# Design review: a nanobody against a BrnT family toxin

The target is a BrnT family toxin from Acidobacteriota; the sequence used may be only one domain of it.

Target sequence: MKFTWDENKARKVKDEHKVEFDKIFDIFEDDFSLDIIDEKHSTPNETRFIIVGLTAEYGLIHLVYTMPSDEEIHFITARKAGKFYVEQYEENIRRT

Starting nanobody, with residues numbered sequentially along the chain: EVQLVESGGGLVQAGGSLRLSCVASGITIDDDQSAWYRQPPGNERDWVATIIEGVEFYADSVKGRFTVSRDNAKNTLYLQMNSLEPEDTATYYCWDDDNKIWGQGTLVTVSS

Computed backbone of the complex, before any changes:
């Protein structure tokens, strides 16, 4: 599995959201993550995904990504999860 | 100064429609978590709708009747409320998660 991103976007995310993309790869190892397909912003050629999951560095993060191939995850943006996603994550834990 | 200002509330008959606006100043709401809540008279503030990265979420009680949207050019969050019921009577508030602030609220009264 290969992780990629646009370096200019990564710099903006770090500056504005205080999240470094290379420190959140463990989000994909969270068994209780919320996994959402953003159908509204997906195209036939590019599905946009959202994952809400725990990271060691930042706690609960929401990450927006695409999969250009079965072996590549391309990060678009990330930030610490807000009130709504925290509540949804906690609710998901109670259901599972 | 960071502010959220709701408008568009009022008195409406059951079955009617209203569109609420929440104008932000001092902040940008274009990619933040933004939400609408409501507080019925004598009750707790309840979640209504949330928009995050363009993905919309709704409380079951409003699903299919209400639509949340955002106009980034106007720095404004909207709530289109259709098929209003007396149970929708409440003060409606917008919420900006990035700055942890509420607006002042706008009163919606739905008469039967």

Every structure and every outcome below was computed by a model, and none has been checked by experiment.

## 1. Threonine 50 to methionine, glycine 54 to aspartate

This variant carried two mutations in the binder's second binding loop (CDR2), and together they were plainly disfavored by the calculation. The parent, meaning the best design so far, remained the starting nanobody. There, Thr50 packed against the target's Phe84, a helix residue, while Gly54 made only slight contact with Lys40 and His41 in a target loop. The model did not settle on a reliable placement for the variant, so its contacts cannot be compared and the result stays unexplained.

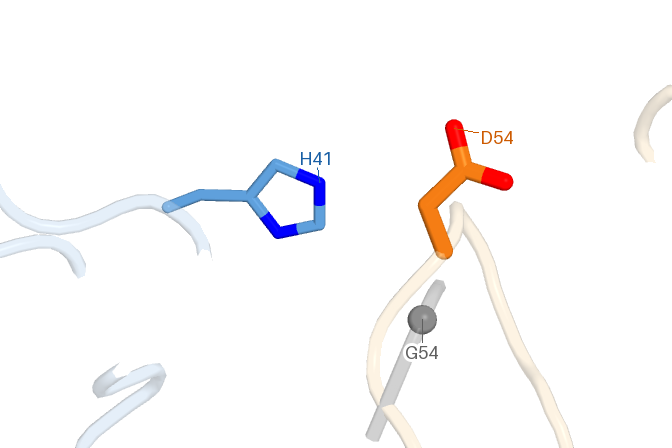
Close-up of glycine 54 to aspartate beside the target's His41, with the old side chain in gray, the new one in orange and the target residue in blue. Dashes in these pictures mark polar contacts in a single prediction; some don't hold up in repeat predictions, and the text doesn't count them.

## 2. Threonine 50 to serine, glycine 54 to arginine

The same two CDR2 positions changed again, and the pair was predicted to be tolerated, scoring about level with the parent, which was kept. Ser50 still packed against the target's Phe84, as Thr50 had. Arg54 lay against His41, where glycine had offered almost nothing. Nearby, the binder's Gln33 exchanged some contacts with Gly82, Lys83 and Phe84 for others with His62, Lys80 and Gly82. The new contacts and the lost ones may roughly offset each other.

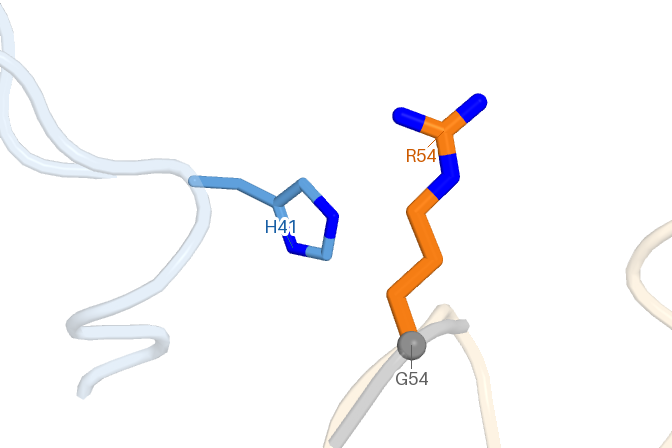
Close-up of glycine 54 to arginine, with the target's His41.

## 3. Glutamine 33 to glutamate, valine 55 to asparagine, phenylalanine 57 to tyrosine

One mutation in the first binding loop (CDR1) and two in CDR2 were made together, and the variant was far superior by the score. All three were carried forward into a new parent. Glu33 kept the side-chain hydrogen bonds that Gln33 had made to the backbone of the target's Lys83 and Phe84. Asn55 replaced valine's packing on Asp38 with a hydrogen bond. Tyr57 still packed on Phe84 and Tyr85, as phenylalanine had, and added a hydrogen bond to Tyr85. Two contacts disappeared: Glu53 with Val64, and the Glu56 salt bridge with Lys40. Added polarity at the three sites may have helped, but this variant cannot divide the credit among them.

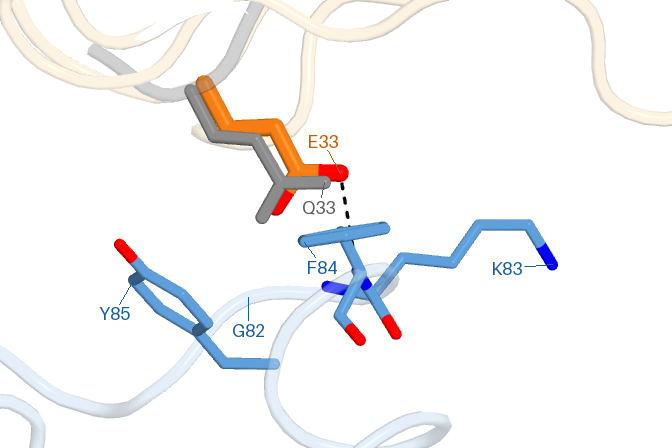
Close-up of glutamine 33 to glutamate, with the target's Gly82, Lys83, Phe84 and Tyr85.

## 4. Glutamate 33 to tryptophan

This single CDR1 mutation was predicted to be severely damaging, and the parent kept its glutamate. In the parent, Glu33 packed on the target's Phe84 and hydrogen-bonded to the backbone of Lys83 and Phe84. With tryptophan, the model gave no trustworthy arrangement to inspect. A likely reason is that tryptophan is much bulkier and lacks the negative charge that glutamate brings to a site near Lys83 and Arg79.

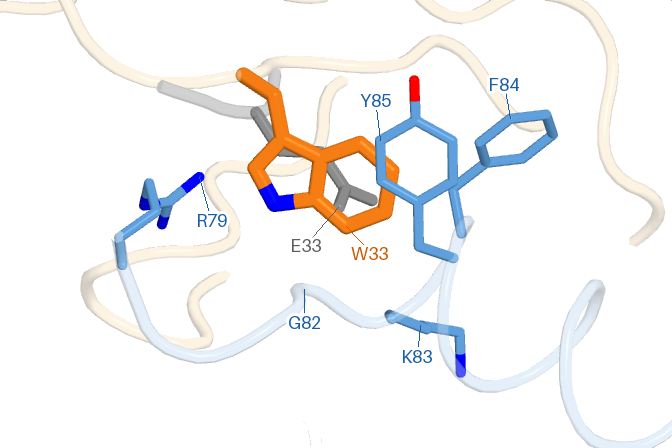
Close-up of glutamate 33 to tryptophan, with the target's Arg79, Gly82, Lys83, Phe84 and Tyr85.

## 5. Aspartate 30 to glutamate, isoleucine 52 to phenylalanine

With one mutation in CDR1 and one in CDR2, this variant was computed to be strongly unfavorable, so neither was kept. Asp30 had no lasting contact with the target, whereas Ile52 packed on Phe84 and Tyr85. The variant's placement was too uncertain to show what replaced those contacts. The larger phenylalanine may not fit where isoleucine did, though the two mutations were never tested apart.

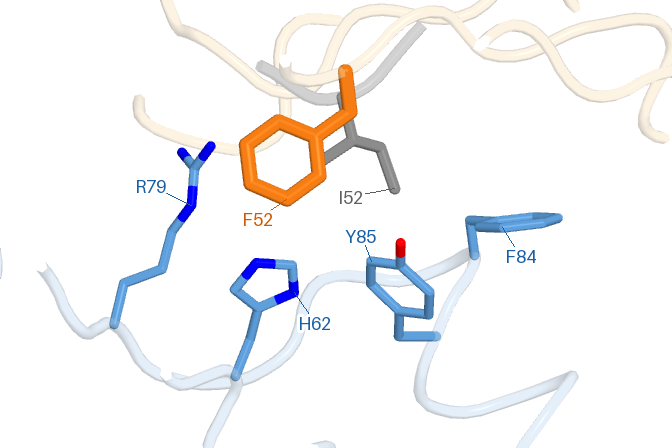
Close-up of isoleucine 52 to phenylalanine, with the target's His62, Arg79, Phe84 and Tyr85.

## 6. Aspartate 98 to asparagine

This mutation in the third binding loop (CDR3) was close to neutral by the score, and the parent was left unchanged. Asp98 had formed a salt bridge with the target's Arg79 in the starting design, but in the current parent it only grazed that residue. Asn98 had no lasting contact at all. Removing the charge probably cost little because the aspartate was contributing little by this stage.

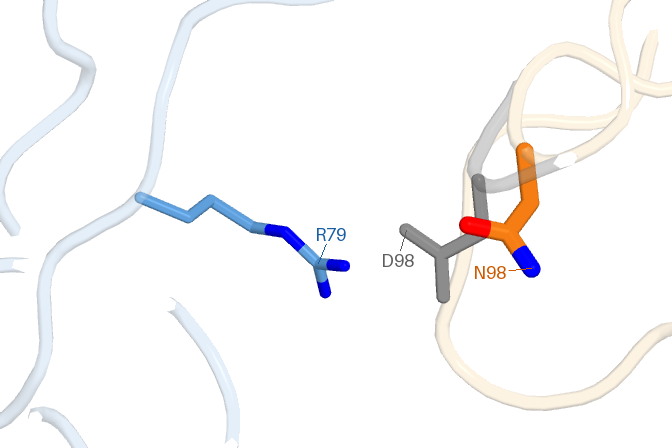
Close-up of aspartate 98 to asparagine, with the target's Arg79.

## 7. Aspartate 97 to valine

Changing the neighboring CDR3 residue was predicted to diminish binding greatly, and aspartate was retained. Asp97 had packed on the target's Gly82 and hydrogen-bonded to the backbone of Lys83; Val97 made only slight contact with Lys83. Tyr37 and Trp95 also lost their packing on Lys83. A salt bridge between Glu56 and Lys40 returned, while the binder's Asp31 came close to Glu16, which has the same charge. The simplest inference is that valine's side chain cannot replace the hydrogen bond that aspartate made.

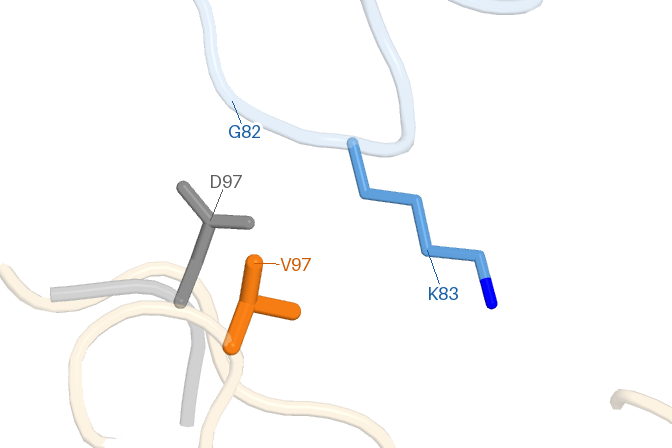
Close-up of aspartate 97 to valine, with the target's Gly82 and Lys83.

## 8. Tyrosine 57 to aspartate

This CDR2 mutation was heavily disfavored by the calculation, and the parent held on to its tyrosine. Tyr57 had packed on the target's Phe84 and Tyr85 and hydrogen-bonded to Tyr85. The model offered no dependable position for Asp57. Aspartate is small and charged and has no aromatic ring, so it would be expected to suit this aromatic surface poorly.

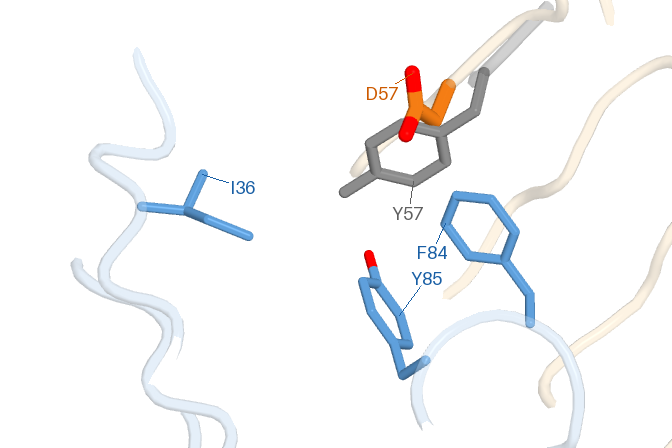
Close-up of tyrosine 57 to aspartate, with the target's Ile36, Phe84 and Tyr85.

## 9. Isoleucine 52 to serine, glutamate 53 to glutamine

These adjacent CDR2 mutations made a variant far inferior by the score, and both were dropped. In the parent, Ile52 packed on the target's Phe84 and Tyr85, while Glu53 used its backbone to hydrogen-bond to His41. No reliable pose was available for the variant. Serine is smaller and more polar than isoleucine, which may have weakened the packing, but the share due to glutamine is unknown.

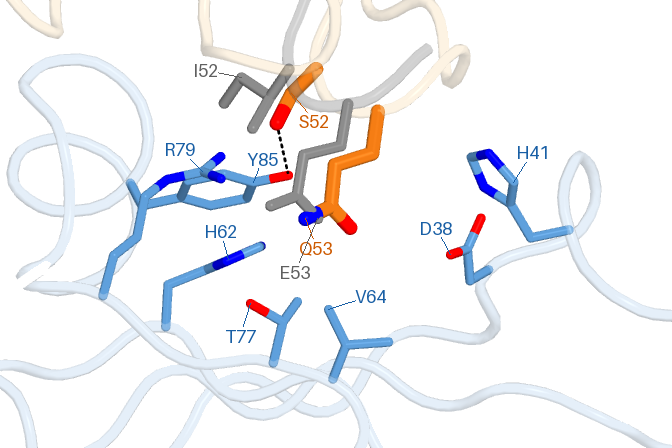
Close-up of isoleucine 52 to serine and glutamate 53 to glutamine, with the target's Asp38, His41, His62, Val64, Thr77, Arg79 and Tyr85.

## 10. Aspartate 97 to arginine

Reversing the charge at this CDR3 position was computed to be unfavorable, by a plain margin, and the parent again kept Asp97. Arg97 still packed on the target's Gly82, but its side chain now hydrogen-bonded to the backbone of Lys80 instead of Lys83. It also lay against Arg79. Two positive charges so close together would be expected to repel, which may explain the loss despite the new contacts.

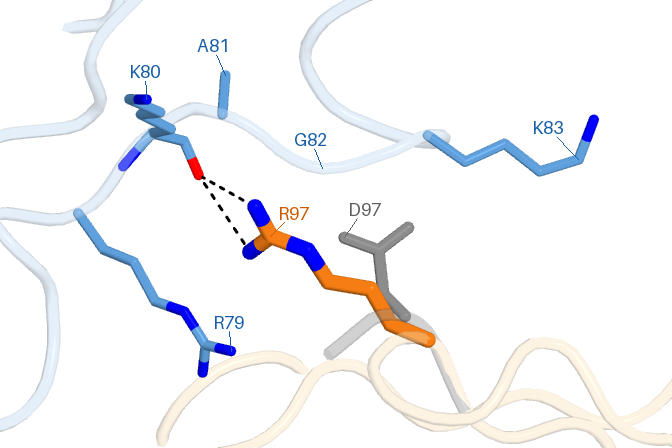
Close-up of aspartate 97 to arginine, with the target's Arg79, Lys80, Ala81, Gly82 and Lys83.

## 11. Glycine 54 to serine, asparagine 55 to isoleucine, aspartate 97 to isoleucine

Two CDR2 mutations and one in CDR3 were together predicted to be highly damaging, and none was adopted. Ser54 hydrogen-bonded to the target's Asp38 and packed on Lys40 and His41. Ile55 packed on Ile36 and Asp38 but gave up asparagine's hydrogen bond to Asp38. Ile97 packed on Lys83 without the backbone hydrogen bond that Asp97 had made, and Tyr37 and Trp95 lost their contacts with Lys83. The loss of polar side chains at 55 and 97 may have contributed, but the effects cannot be separated.

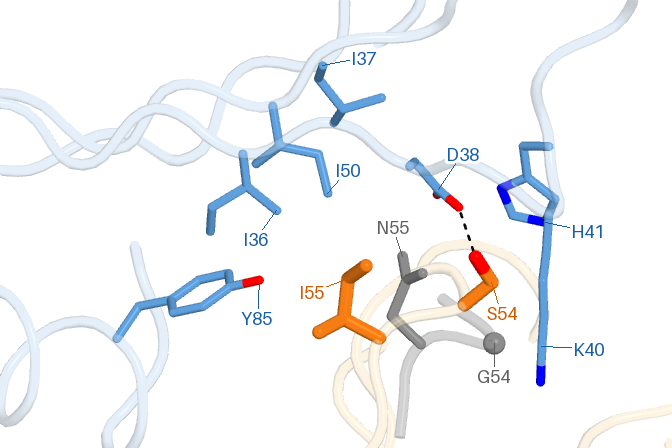
Close-up of glycine 54 to serine and asparagine 55 to isoleucine, with the target's Ile36, Ile37, Asp38, Lys40, His41, Ile50 and Tyr85.

## 12. Threonine 50 to valine

This single CDR2 mutation was predicted to boost binding, by a plain margin, and Val50 was carried into a new parent. Like threonine, valine packed on the target's Phe84. Elsewhere, Tyr37 formed a hydrogen bond with Glu87, Asn55 added one to the backbone of Lys40, and Trp102 packed on Lys83. Glu33 kept its hydrogen bond to the backbone of Phe84 but lost the one to Lys83. Valine is similar in size to threonine but less polar, which may suit it better to packing on an aromatic ring.

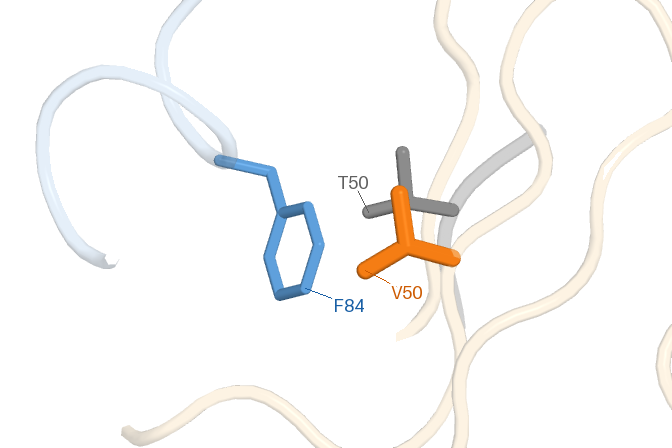
Close-up of threonine 50 to valine, with the target's Phe84.

## 13. Glutamate 33 to glutamine, tyrosine 57 to glutamate

This pair, one mutation in CDR1 and one in CDR2, was strongly disfavored by the calculation, leaving the parent as it was. Gln33 packed on the target's Gly82 and no longer reached Phe84, where Glu33 had both packed and hydrogen-bonded to the backbone. Glu57 barely met Phe84 and lost tyrosine's contacts with Tyr85. New contacts from Glu53 to Ile50 and His62, and from Asn55 to the backbone of Glu39, did not make up the difference. Loss of the aromatic ring at 57 is a plausible contributor, though the two mutations were not isolated here.

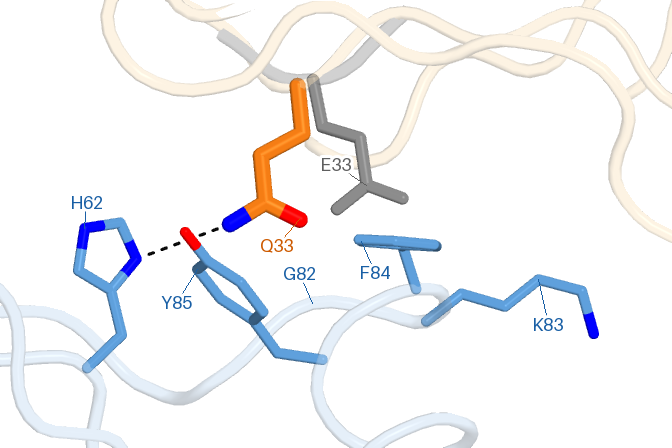
Close-up of glutamate 33 to glutamine, with the target's His62, Gly82, Lys83, Phe84 and Tyr85.

## 14. Valine 50 to alanine, tyrosine 57 to valine, aspartate 97 to methionine

Three mutations across CDR2 and CDR3 gave a variant predicted to bind far less well, and all were discarded. The parent's Val50 packed on the target's Phe84, Tyr57 engaged Phe84 and Tyr85, and Asp97 met Gly82 and the backbone of Lys83. The variant had no pose firm enough to compare. Less packing surface at 50, no ring at 57 and no charge at 97 could each have hurt, in unknown proportions.

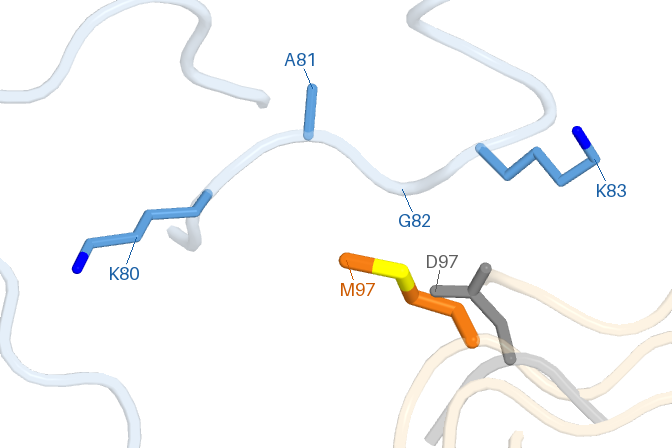
Close-up of aspartate 97 to methionine, with the target's Lys80, Ala81, Gly82 and Lys83.

## 15. Tryptophan 95 to tyrosine

This CDR3 mutation was predicted to be tolerated, with a score about equal to the parent's, and Trp95 stayed. Both side chains packed on the target's Lys83. Since both are aromatic, either may offer a suitable surface to the lysine side chain.

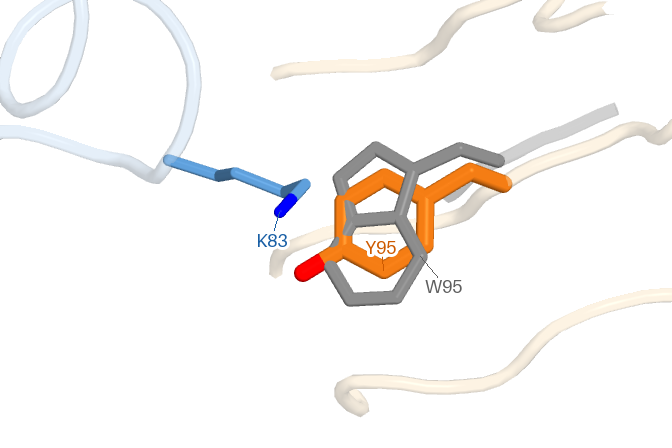
Close-up of tryptophan 95 to tyrosine, with the target's Lys83.

## 16. Serine 34 to leucine, valine 50 to threonine, tyrosine 57 to phenylalanine

One CDR1 mutation and two in CDR2 produced a variant far inferior by the score, and the parent was unchanged. Position 34 had no lasting target contact before or after. Thr50 still packed on the target's Phe84, and Phe57 still packed on Phe84 and Tyr85, but without tyrosine's hydrogen bond to Tyr85. Asp32 also lost its salt bridge with Arg79, and Tyr37 its hydrogen bond with Glu87. Those lost polar contacts may account for part of the drop; no single mutation can be blamed.

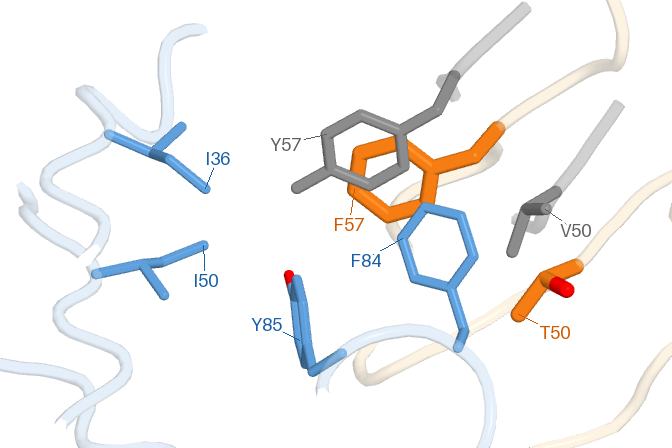
Close-up of valine 50 to threonine and tyrosine 57 to phenylalanine, with the target's Ile36, Ile50, Phe84 and Tyr85.

## 17. Valine 50 to threonine, isoleucine 52 to valine, tyrosine 57 to phenylalanine

These three CDR2 mutations were together computed to be very unfavorable, and none was retained. Thr50 kept its packing on the target's Phe84. Val52 reached only Tyr85, whereas Ile52 had packed on Phe84 as well. Phe57 kept the aromatic packing but not the hydrogen bond to Tyr85. Valine's smaller side chain may explain the reduced contact at 52, but the overall loss belongs to the set.

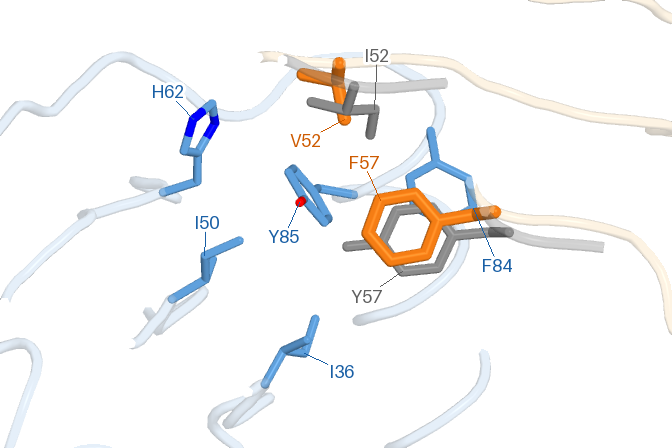
Close-up of isoleucine 52 to valine and tyrosine 57 to phenylalanine, with the target's Ile36, Ile50, His62, Phe84 and Tyr85.

## 18. Valine 50 to threonine, isoleucine 52 to valine, asparagine 55 to leucine

Another CDR2 triple, this one was predicted to diminish binding sharply, and the parent stood. Val52 again touched the target's Tyr85 but not Phe84. Leu55 packed on Asp38 and Ile50, giving up asparagine's hydrogen bonds to Asp38 and to the backbone of Lys40. The salt bridge between Asp32 and Arg79 was lost too. Leucine's nonpolar side chain cannot replace those hydrogen bonds, a probable but unisolated part of the result.

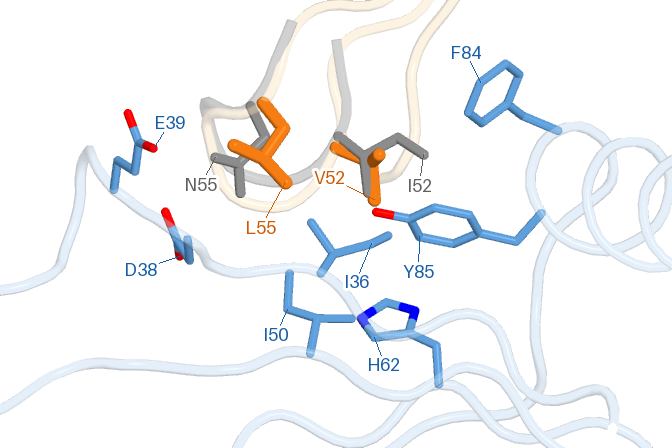
Close-up of isoleucine 52 to valine and asparagine 55 to leucine, with the target's Ile36, Asp38, Glu39, Ile50, His62, Phe84 and Tyr85.

## 19. Aspartate 32 to glutamate, glutamate 53 to aspartate

This pair in CDR1 and CDR2 was predicted to be advantageous, by a plain margin, and both mutations were carried forward. Glu32 kept the salt bridge with the target's Arg79, packed on it, and added a hydrogen bond from its own backbone. Asp53 exchanged glutamate's hydrogen bond to His62 for a second salt bridge with Arg79. Glu33 lost its packing on Phe84. Two negative side chains pairing with one arginine may explain the improvement, although the mutations were not tested separately.

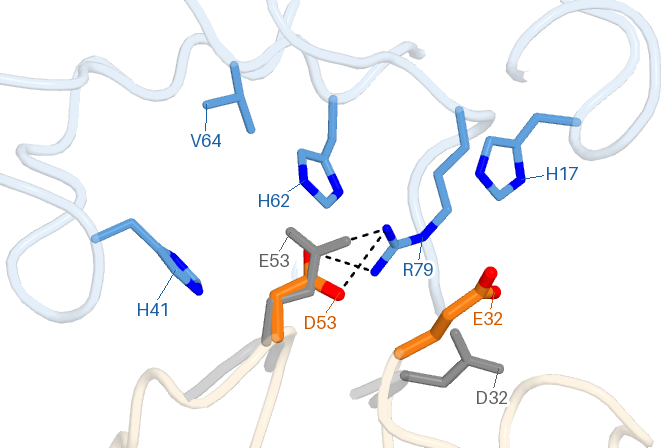
Close-up of aspartate 32 to glutamate and glutamate 53 to aspartate, with the target's His17, His41, His62, Val64 and Arg79.

## The final design

The last variant was the best overall, and far superior to the starting nanobody by the score. It differs from the start by six mutations, at positions 32, 33, 50, 53, 55 and 57.

Final nanobody: EVQLVESGGGLVQAGGSLRLSCVASGITIDDEESAWYRQPPGNERDWVAVIIDGNEYYADSVKGRFTVSRDNAKNTLYLQMNSLEPEDTATYYCWDDDNKIWGQGTLVTVSS

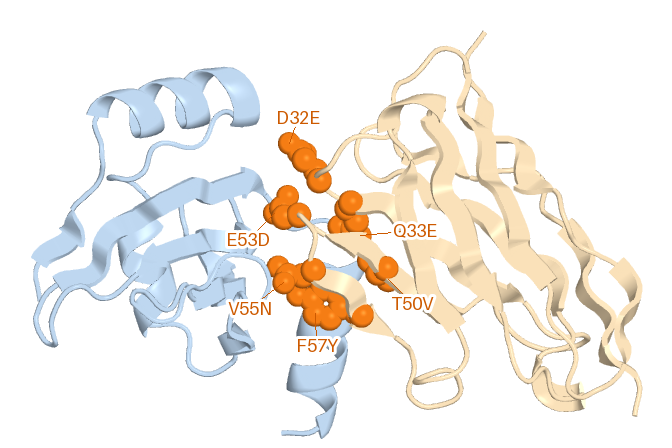
The whole final complex, with the target in pale blue, the binder in pale orange and the side chains that differ from the start shown as orange spheres.

## What this target wants from a binder

The predictions favor a binder that sets aromatic and nonpolar side chains against the target's Phe84 and Tyr85, and acidic ones near Arg79 and Lys83.

At position 50, a compact nonpolar residue is favored: valine beat threonine in a direct comparison. Position 52 appears to want isoleucine, since phenylalanine, serine and valine all appeared in strongly disfavored variants, though always with other mutations. At 57, tyrosine looks best. Aspartate alone was severely damaging, while phenylalanine, valine and glutamate appeared only in losing combinations.

Position 97 gives the clearest polar lesson. Aspartate was favored over valine and arginine in single tests, so both losing its charge and reversing it look costly. Glutamate is the favored choice at 33, where tryptophan alone was heavily disfavored; its advantage over glutamine rests on combined changes. Glutamate 32 with aspartate 53 is favored as a pair, both meeting Arg79. Asparagine at 55 arrived in a successful trio, and isoleucine and leucine there appeared only in losing sets, which hints at a need for polarity beside Asp38.

Some positions are more forgiving. Tyrosine served about as well as tryptophan at 95, and asparagine about as well as aspartate at 98. The main things to avoid are added positive charge near Arg79, bulk at 33, and the loss of the aromatic ring at 57.